# Designing a minibinder against a Sphingomonas PilZ domain

The binder covers a stretch of beta strands and loops on a PilZ domain-containing protein from Sphingomonas. This surface mixes small alanines and larger hydrophobic side chains with several charged groups, and a 92-residue helical minibinder lays its third and fourth helices across it. All structures and outcomes here come from a prediction model rather than measurement, so real binding may differ.

Target: MASSAEHLGKAALRSEPRQGVLLDATVKAYRAAPLAAAVIDLSTGGAMLAADTSALHKGDEIVLDAAGKQIVATVAWSNESFFGLAFHRRLDDREMSWLKRVGRA

Starting binder: MYDEIEARIEASDSPQEMYELFKQAAEAAIEELREIAQSEEEDEEDKALAERLIERVEDKVARQSMSEKVKRYVLILFRAVVRLVRKRKAAQ

In silico complex, binder last:
């Protein structure tokens, strides 16, 4: 692995590695109908989703319902039918293990 | 091509058939995503998304099988990728 000042600077961002998953999910914004979604990857702090809609926008607060878990998050970015979520709290190791197990297809 | 493959996946009850159809579409989609990732005309956010999607789609192909319970996931992801690719082509 190459080490550099650039690598050290990226470590200061405190992001966790993302892991690919196959998770069906539902996303629900306040006063909106639940939306079907696919969780594409997941970290302790967030997720990337795909959905059959462009109805979610940056700044929206939503509940992600996946694998029997309800996770409160904010939409951090959107691009067509892809959305990035920032969880309001970090998932712990047990939550991550459970979601990865269910999303192992 | 994509519309035909989508319809066949949606109609299929066979995990093996769904995997083969997904693999066919995934190979084509990866090439389209590579064009986005390598384009000087695309902004950095779109290129980063394309690179991330290539990795995630390759992960799914590497599984070498799919179950009926992932059909909905596959269709949602596939439609989203096609929309992204078509938006880029419409913008040219």
């Amino acid at each position: 692995m190459a080490s550099s000042a650039e690598h050290l600077g990226k470590a200061a961002l405190r992001s966790e590695p993302r892991q690919g998953v196959l998770l069906d999910a539902t996303v629900k914004a306040y006063r909106a109908a639940p939306l079907a979604a696919a969780v594409i990857d997941l970290s302790t702090g967030g997720a990337m989703l795909a959905a059959d809609t462009s109805a979610l926008h940056k700044g929206d607060e939503i509940v992600l319902d996946a694998a029997g878990k309800q996770i409160v998050a904010t939409v951090a970015w959107s691009n067509e039918s892809f959305f990035g979520l920032a969880f309001h709290r970090r998932l712990d190791d047990r939550e991550m293990s459970w979601l990865k197990r269910v999303g192992r297809a | 091509m994509y519309d035909e493959i989508e319809a066949r996946i949606e109609a299929s009850d066979s995990p093996q058939e769904m995997y083969e159809l997904f693999k066919q579409a995934a190979e084509a989609a990866i090439e389209e995503l590579r064009e986005i990732a390598q384009s000087e005309e695309e902004d950095e956010e779109d290129k980063a998304l394309a690179e991330r999607l290539i990795e995630r789609v390759e992960d799914k192909v590497a599984r070498q099988s799919m179950s009926e319970k992932v059909k909905r996931y596959v269709l949602i992801l596939f439609r989203a990728v096609v929309r992204l690719v078509r938006k880029r082509k419409a913008a040219q």

## Helix 4 and its surroundings

Trial 1 makes two binder mutations, Tyr73→Pro and Lys87→Ala. Tyr73 hydrogen bonds to the backbone of target Val21 and touches Leu22, Leu23 and Ala38, while Lys87 forms a salt bridge with target Glu80. The model says the pair strengthens the interface, and it becomes the best design so far. Pro73 meets target Leu22 and Asp24, and Ala87 still touches Glu80, without the salt bridge. Binder Arg72, Val74 and Ala80 gain contacts, although binder Asp46 loses its hydrogen bond to target Asn79. A compact residue at 73 may let the helix settle closer, but neither mutation is tested alone.

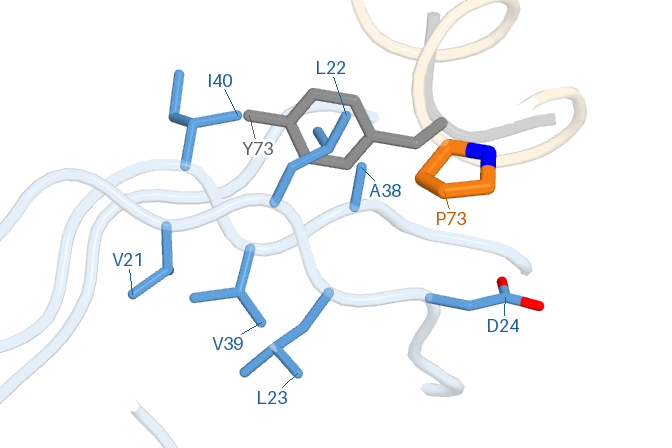
Tyr73→Pro, with the old side chain gray, the new one orange and target residues, including Val21, Leu22, Asp24 and Ala38, blue. Only one of the repeated predictions is pictured each time, with dashes for its possible hydrogen bonds; the discussion ignores those that don't recur across predictions.

Trial 2 combines Gln38→Gly, at a helix 2 position off the interface, with Pro73→Ile, beside target Leu22 and Asp24. After these mutations, the binder is expected to show a large loss in affinity relative to the best design so far. Ile73 reaches the same residues, but binder Val70, Arg72 and Val74 lose contacts. The branched side chain may crowd its neighbors away from the target, and glycine may also destabilize helix 2.

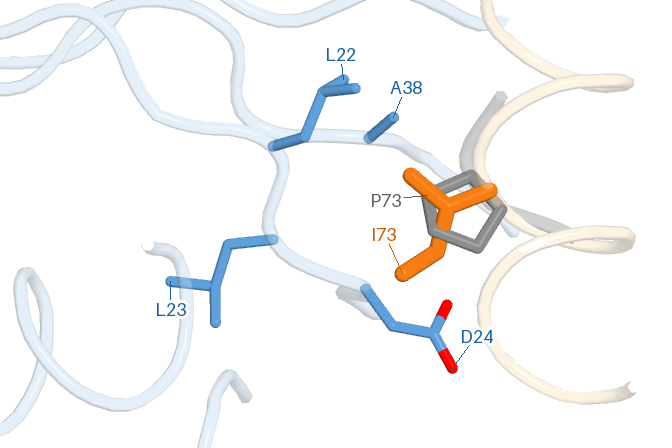
Pro73→Ile beside target Leu22, Leu23, Asp24 and Ala38.

Trial 3 is Phe78→Ile alone, at a helix 4 position with no lasting hold on the target. In silico, this should raise affinity, and it is carried forward. Ile78 also stays off the target, but binder Arg56 now fits against target Asp41. The benefit is presumably indirect, perhaps from a better fit between the binder's own helices.

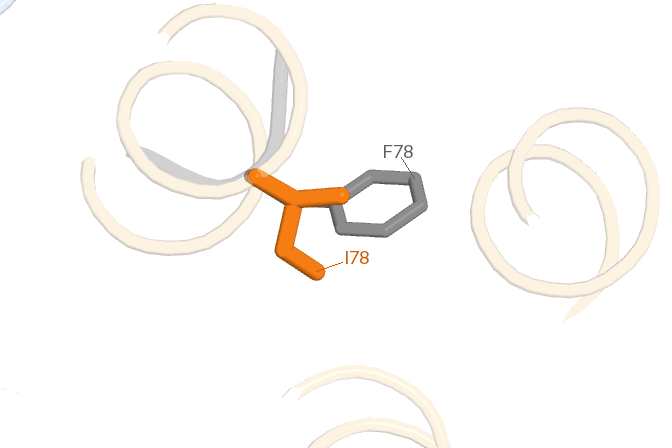
Phe78→Ile, with no target residue near enough to draw.

## Around the loop between helices 3 and 4

Trial 4 pairs Glu27→Asp in helix 2 with Met66→Glu in the loop. Neither original residue engages the target. By the model's reckoning, this variant is a weaker binder than the best design so far. The new residues make no contact either, yet binder Arg56 and Ile76 loosen against target Asp41 and Ala36, and binder Arg88 loses its salt bridge to target Glu80. Either mutation could be disturbing how the helices sit.

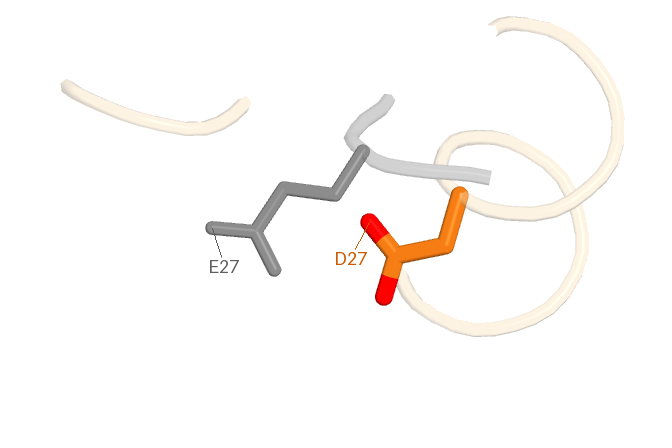
Glu27→Asp, out of range of any target residue.

Trial 5 tries Met66→Glu with Val85→Ile, in helix 4, again replacing residues that stay clear of the target. Once these are introduced, the binder is predicted to bind more weakly. Arg56 and Ile76 loosen as before, and binder Arg52 slips from target Arg18. Suspicion falls on the shared Glu66, which may put a charge where methionine helps support the loop.

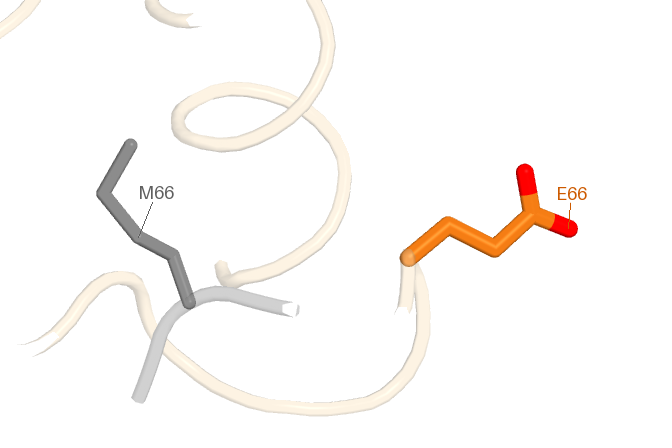
Met66→Glu, with the old binder laid onto the new pose and no target residue nearby.

Trial 6 changes two loop residues that lack firm target contacts at this stage, through Ser67→Glu and Lys69→Pro. The predicted effect on binding, judged against the best design so far, is a large reduction. Neither replacement reaches the target, and binder Arg56, Ile76 and Arg83 all give up contacts. Proline restricts the backbone and glutamate adds bulk and charge, so either might reshape the turn into helix 4.

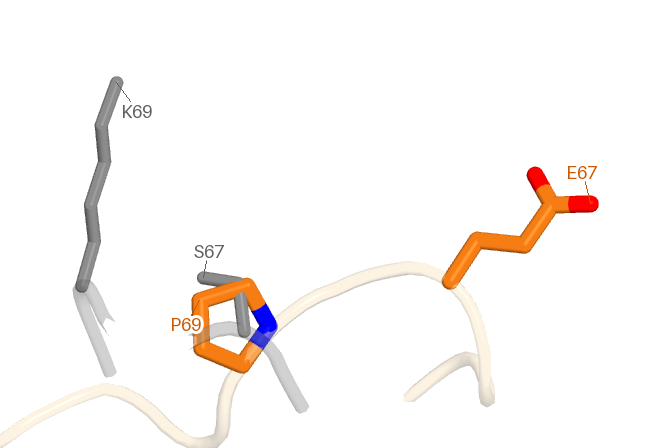
Ser67→Glu and Lys69→Pro, with the old binder overlaid on the new pose and no target residue in range.

## The target's Leu22 and its alanine patch

Trial 7 is Lys60→Ala, in helix 3, where the lysine lies against target Leu22. The model says this weakens the interface. Ala60 only grazes the leucine. Lysine has a long hydrocarbon stem beneath its charge, and that stem probably covers Leu22 in a way a methyl group cannot.

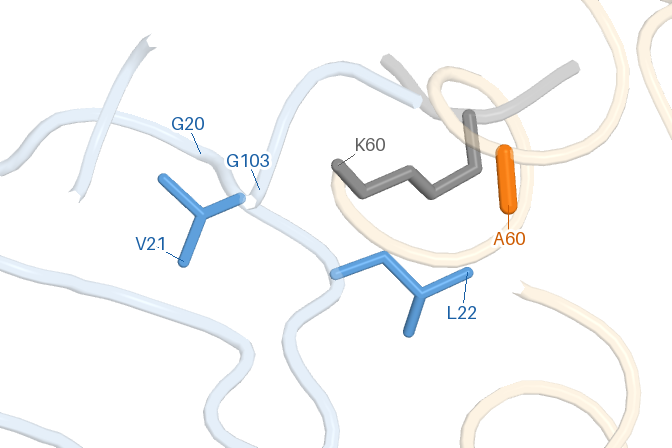
Lys60→Ala near target Gly20, Val21, Leu22 and Gly103.

Trial 8 introduces Arg72→Met and Ile76→Arg. Arg72 forms a salt bridge with target Asp24, and Ile76 rests on target Ala36, Ala37, Ala38 and Ala50. After these mutations, predicted affinity falls far below that of the best design so far. The model can no longer place the binder reliably, so new contacts cannot be read. Losing a charge pair and pushing a long, charged side chain onto a nonpolar patch are both plausible causes.

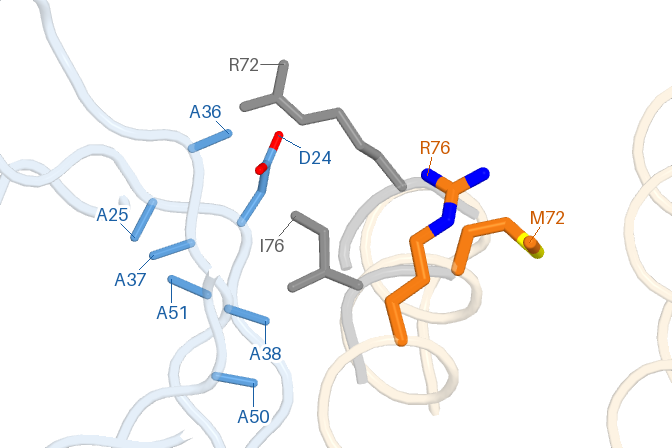
Ile76→Arg and Arg72→Met laid onto the earlier design's pose, near target Asp24, Ala36, Ala37, Ala38 and Ala50.

## The outskirts and the arginines of helix 3

Trial 9 makes Asp43→Ser and Glu68→Gln, in separate loops, neither with a steady partner on the target. In silico, the pair should raise affinity, and both mutations are carried forward. The new residues remain off the target, while binder Val70 gains contact with target Leu22 and binder Arg83 loses a salt bridge to target Asp52. Shedding negative charge may help near a surface with several acidic residues, though the contacts do not establish this.

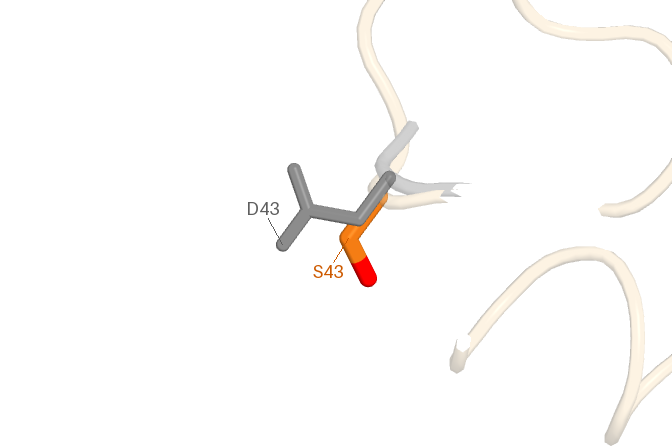
Asp43→Ser, with no target residue close by.

Trial 10 combines Met18→Gln in helix 2 with Glu41→Lys in a loop, both away from the interface. By the model's reckoning, the variant binds more weakly than the best design so far. Binder Lys71 and Val81 pick up contacts, but Arg56, Arg63 and Val70 each lose one. Since the new residues do not touch the target, the cause is unclear, but making the binder more positive is evidently not enough.

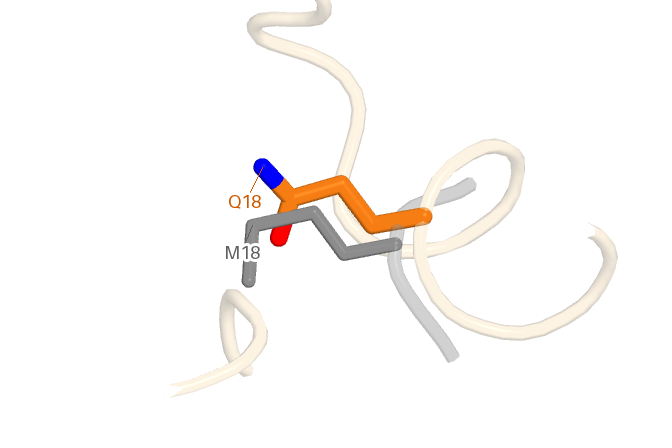
Met18→Gln, with the old binder placed on the new pose and no target residue near.

Trial 11 makes Arg52→Asn and Arg63→Tyr. Arg52 forms a salt bridge with target Asp41 and lies against Met48 and the like-charged Arg18, while Arg63 hydrogen bonds to the backbone of target Arg104. Once these mutations are in, the modelled binder becomes much weaker. Asn52 merely brushes Met48, Tyr63 finds no partner, and binder Arg56 leaves target Ile40. Asparagine is short and neutral, so the lost reach to Asp41 is a likely contributor, although tyrosine may share the blame.

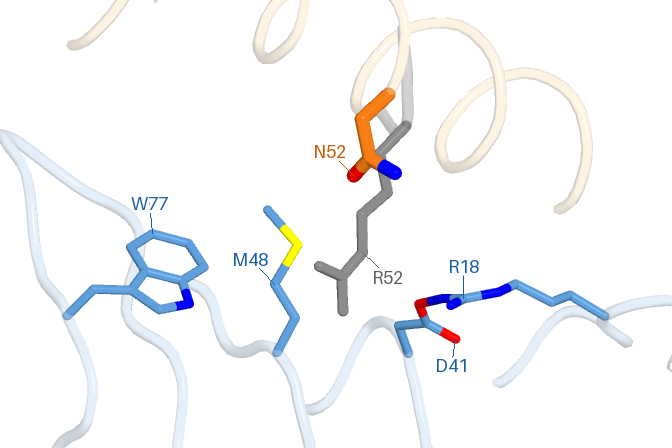
Arg52→Asn near target Arg18, Asp41, Met48 and Trp77.

Trial 12 pairs Glu6→Leu in helix 1 with Val85→Ile, both at positions that leave the target alone. The computed effect on binding is about neutral, and the best design so far stands. Binder Val70 shifts from target Leu22 to Ala105, and Arg56 and Pro73 each shed a contact, apparently at little cost.

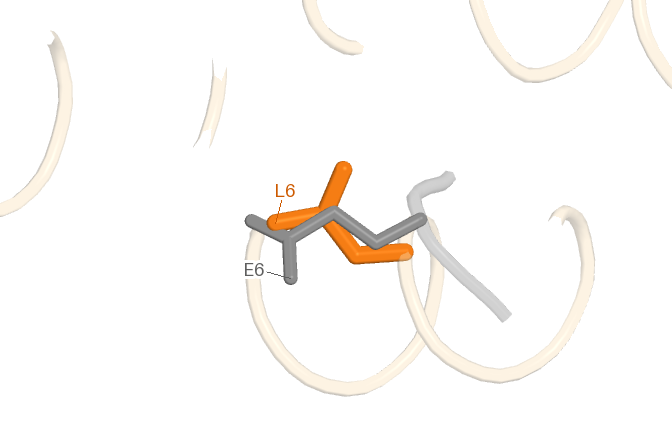
Glu6→Leu, too far from the target for any of its residues to appear.

## From the Leu22 edge to the binder's outer positions

Trial 13 combines Pro73→Ile with Val81→Ile. Pro73 now nestles against target Leu22, Leu23, Asp24 and Ala38, while Val81 just skims target Phe82. The model says the pair weakens the interface. Both isoleucines keep those partners, but binder Val70 comes away from Leu22. With trial 2, this suggests that proline suits the start of helix 4 better than isoleucine, though both comparisons include a second mutation.

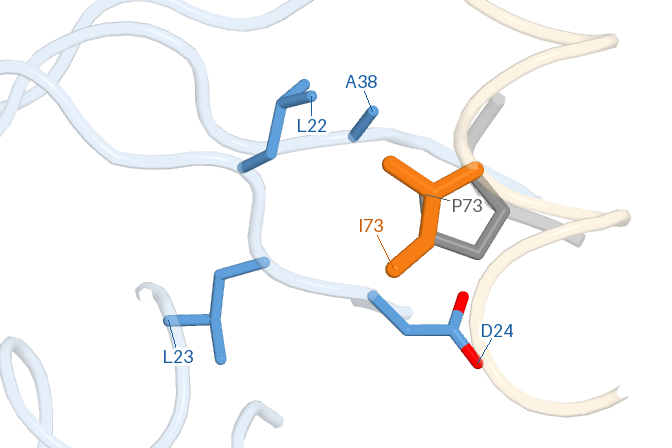
Pro73→Ile against target Leu22, Leu23, Asp24 and Ala38.

Trial 14 makes Ala25→Ile, off the interface in helix 2, and Val70→Ile, where the valine touches target Leu22. After this change, the binder is expected to lose affinity relative to the best design so far. Ile70 contacts target Ala105 instead, and binder Pro73 lifts off target Ala38. Similar shifts are tolerated in trial 12, so they may not explain the loss, and added bulk at 25 could be straining the fold.

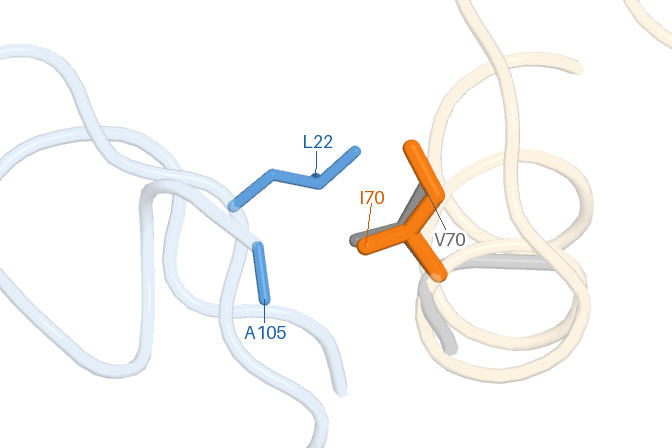
Val70→Ile with target Leu22 and Ala105.

Trial 15 brings together Glu27→Asp and Ser67→Glu. Glu27 sits away from the target, while Ser67 now hydrogen bonds to the backbone of target Ala105. In silico, the pair should lower affinity sharply. Glu67 loses that bond, and binder Arg52, Arg56 and Val70 lose contacts too. Both variants carrying Glu67 fare far worse, which suggests the loop needs a small, neutral residue here. Asp27, a poorer helix former than glutamate, may contribute as well.

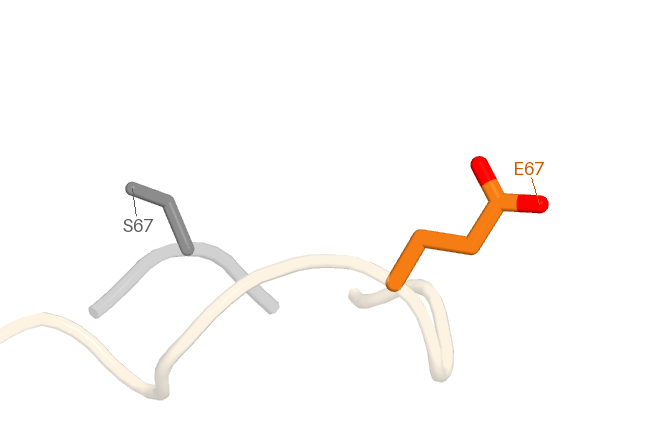
Ser67→Glu, with the old binder superposed on the new pose and no target residue within range.

Trial 16 tests Glu42→Leu, in a loop off the interface, with Arg63→Gly, replacing the arginine that bonds to target Arg104. By the model's reckoning, this binder is about as good as the best design so far, and it is not adopted. Gly63 makes no contact, and binder Val70 leaves target Leu22. Unless Leu42 compensates, the Arg104 contact looks dispensable, which points to Asn52 or the bulk of Tyr63 as the problem in trial 11.

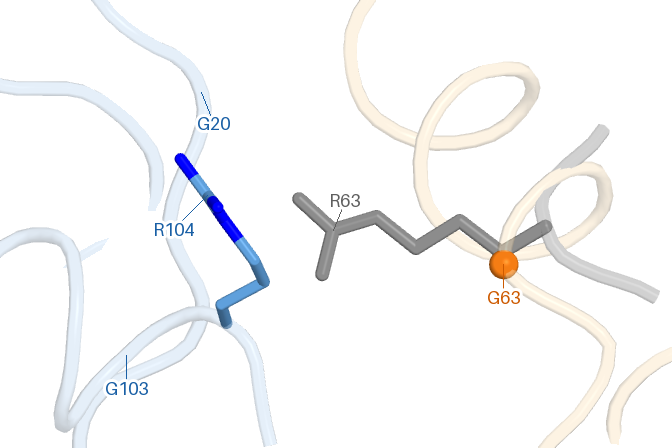
Arg63→Gly near target Gly20, Gly103 and Arg104.

Trial 17 isolates Val85→Ile, at a position with no regular target contact. Once it is introduced, the binder is predicted to be neither appreciably tighter nor weaker, so valine stays. Ile85 adds no contact. Although the background has changed since trial 5, this supports Glu66 as the cause of that loss.

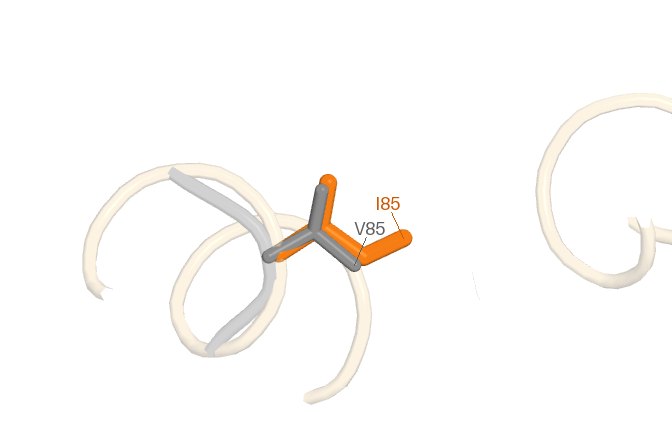
Val85→Ile, with no target residue near enough to show.

Trial 18 is Glu32→Asp, at a helix 2 position clear of the target. Its predicted effect on binding is essentially neutral, and it is not kept. Asp32 preserves the charge and also stays off the interface, which probably explains the tolerance.

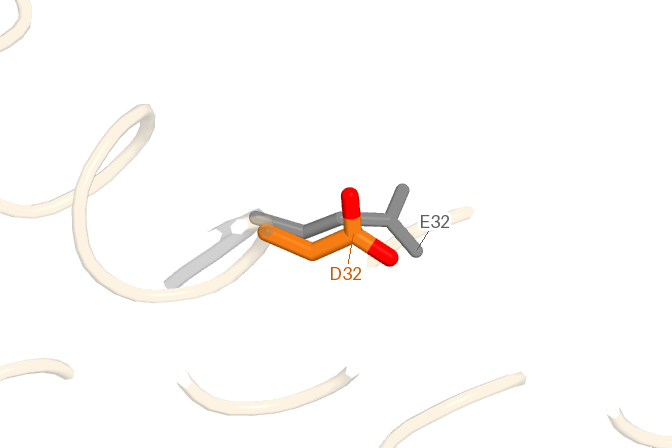
Glu32→Asp, with no target residue in its vicinity.

## What this surface asks of a binder

The overall best design comes from trial 9 and carries Asp43→Ser, Glu68→Gln, Tyr73→Pro, Phe78→Ile and Lys87→Ala. It is predicted to bind far better than the start, with a confidently modelled interface.

Final binder: MYDEIEARIEASDSPQEMYELFKQAAEAAIEELREIAQSEEESEEDKALAERLIERVEDKVARQSMSQKVKRPVLILIRAVVRLVRARKAAQ

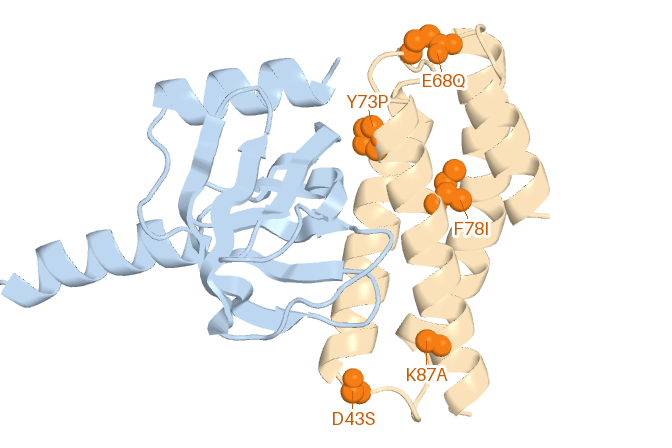
The final complex, with the target pale blue, the binder pale orange and side chains that differ from the start as orange spheres.

The predictions favor a nonpolar center, with binder Ile76 on the target's alanine patch and Leu53, Leu77, Ala80 and Leu84 around target Phe82, though these last four are never varied. At target Leu22 they favor a long side chain at binder position 60 and a compact proline at 73, flanked by Val70 and Val74.

Around that center, the favored design offers positive side chains to the target's acids: Arg52 and Arg56 to Asp41, Arg72 to Asp24, and Arg88 to Glu80. Arg63 appears more negotiable. Away from direct contact, the model prefers isoleucine to phenylalanine at 78, and the neutral pair Ser43 and Gln68 to the original acids.

The predictions argue against shortening Lys60 to alanine or placing glutamate at 66 or 67. On the weaker evidence of paired mutations, they also discourage isoleucine at 73, a short neutral residue at 52, removal of the charge at 72, and a bulky charged side chain at 76.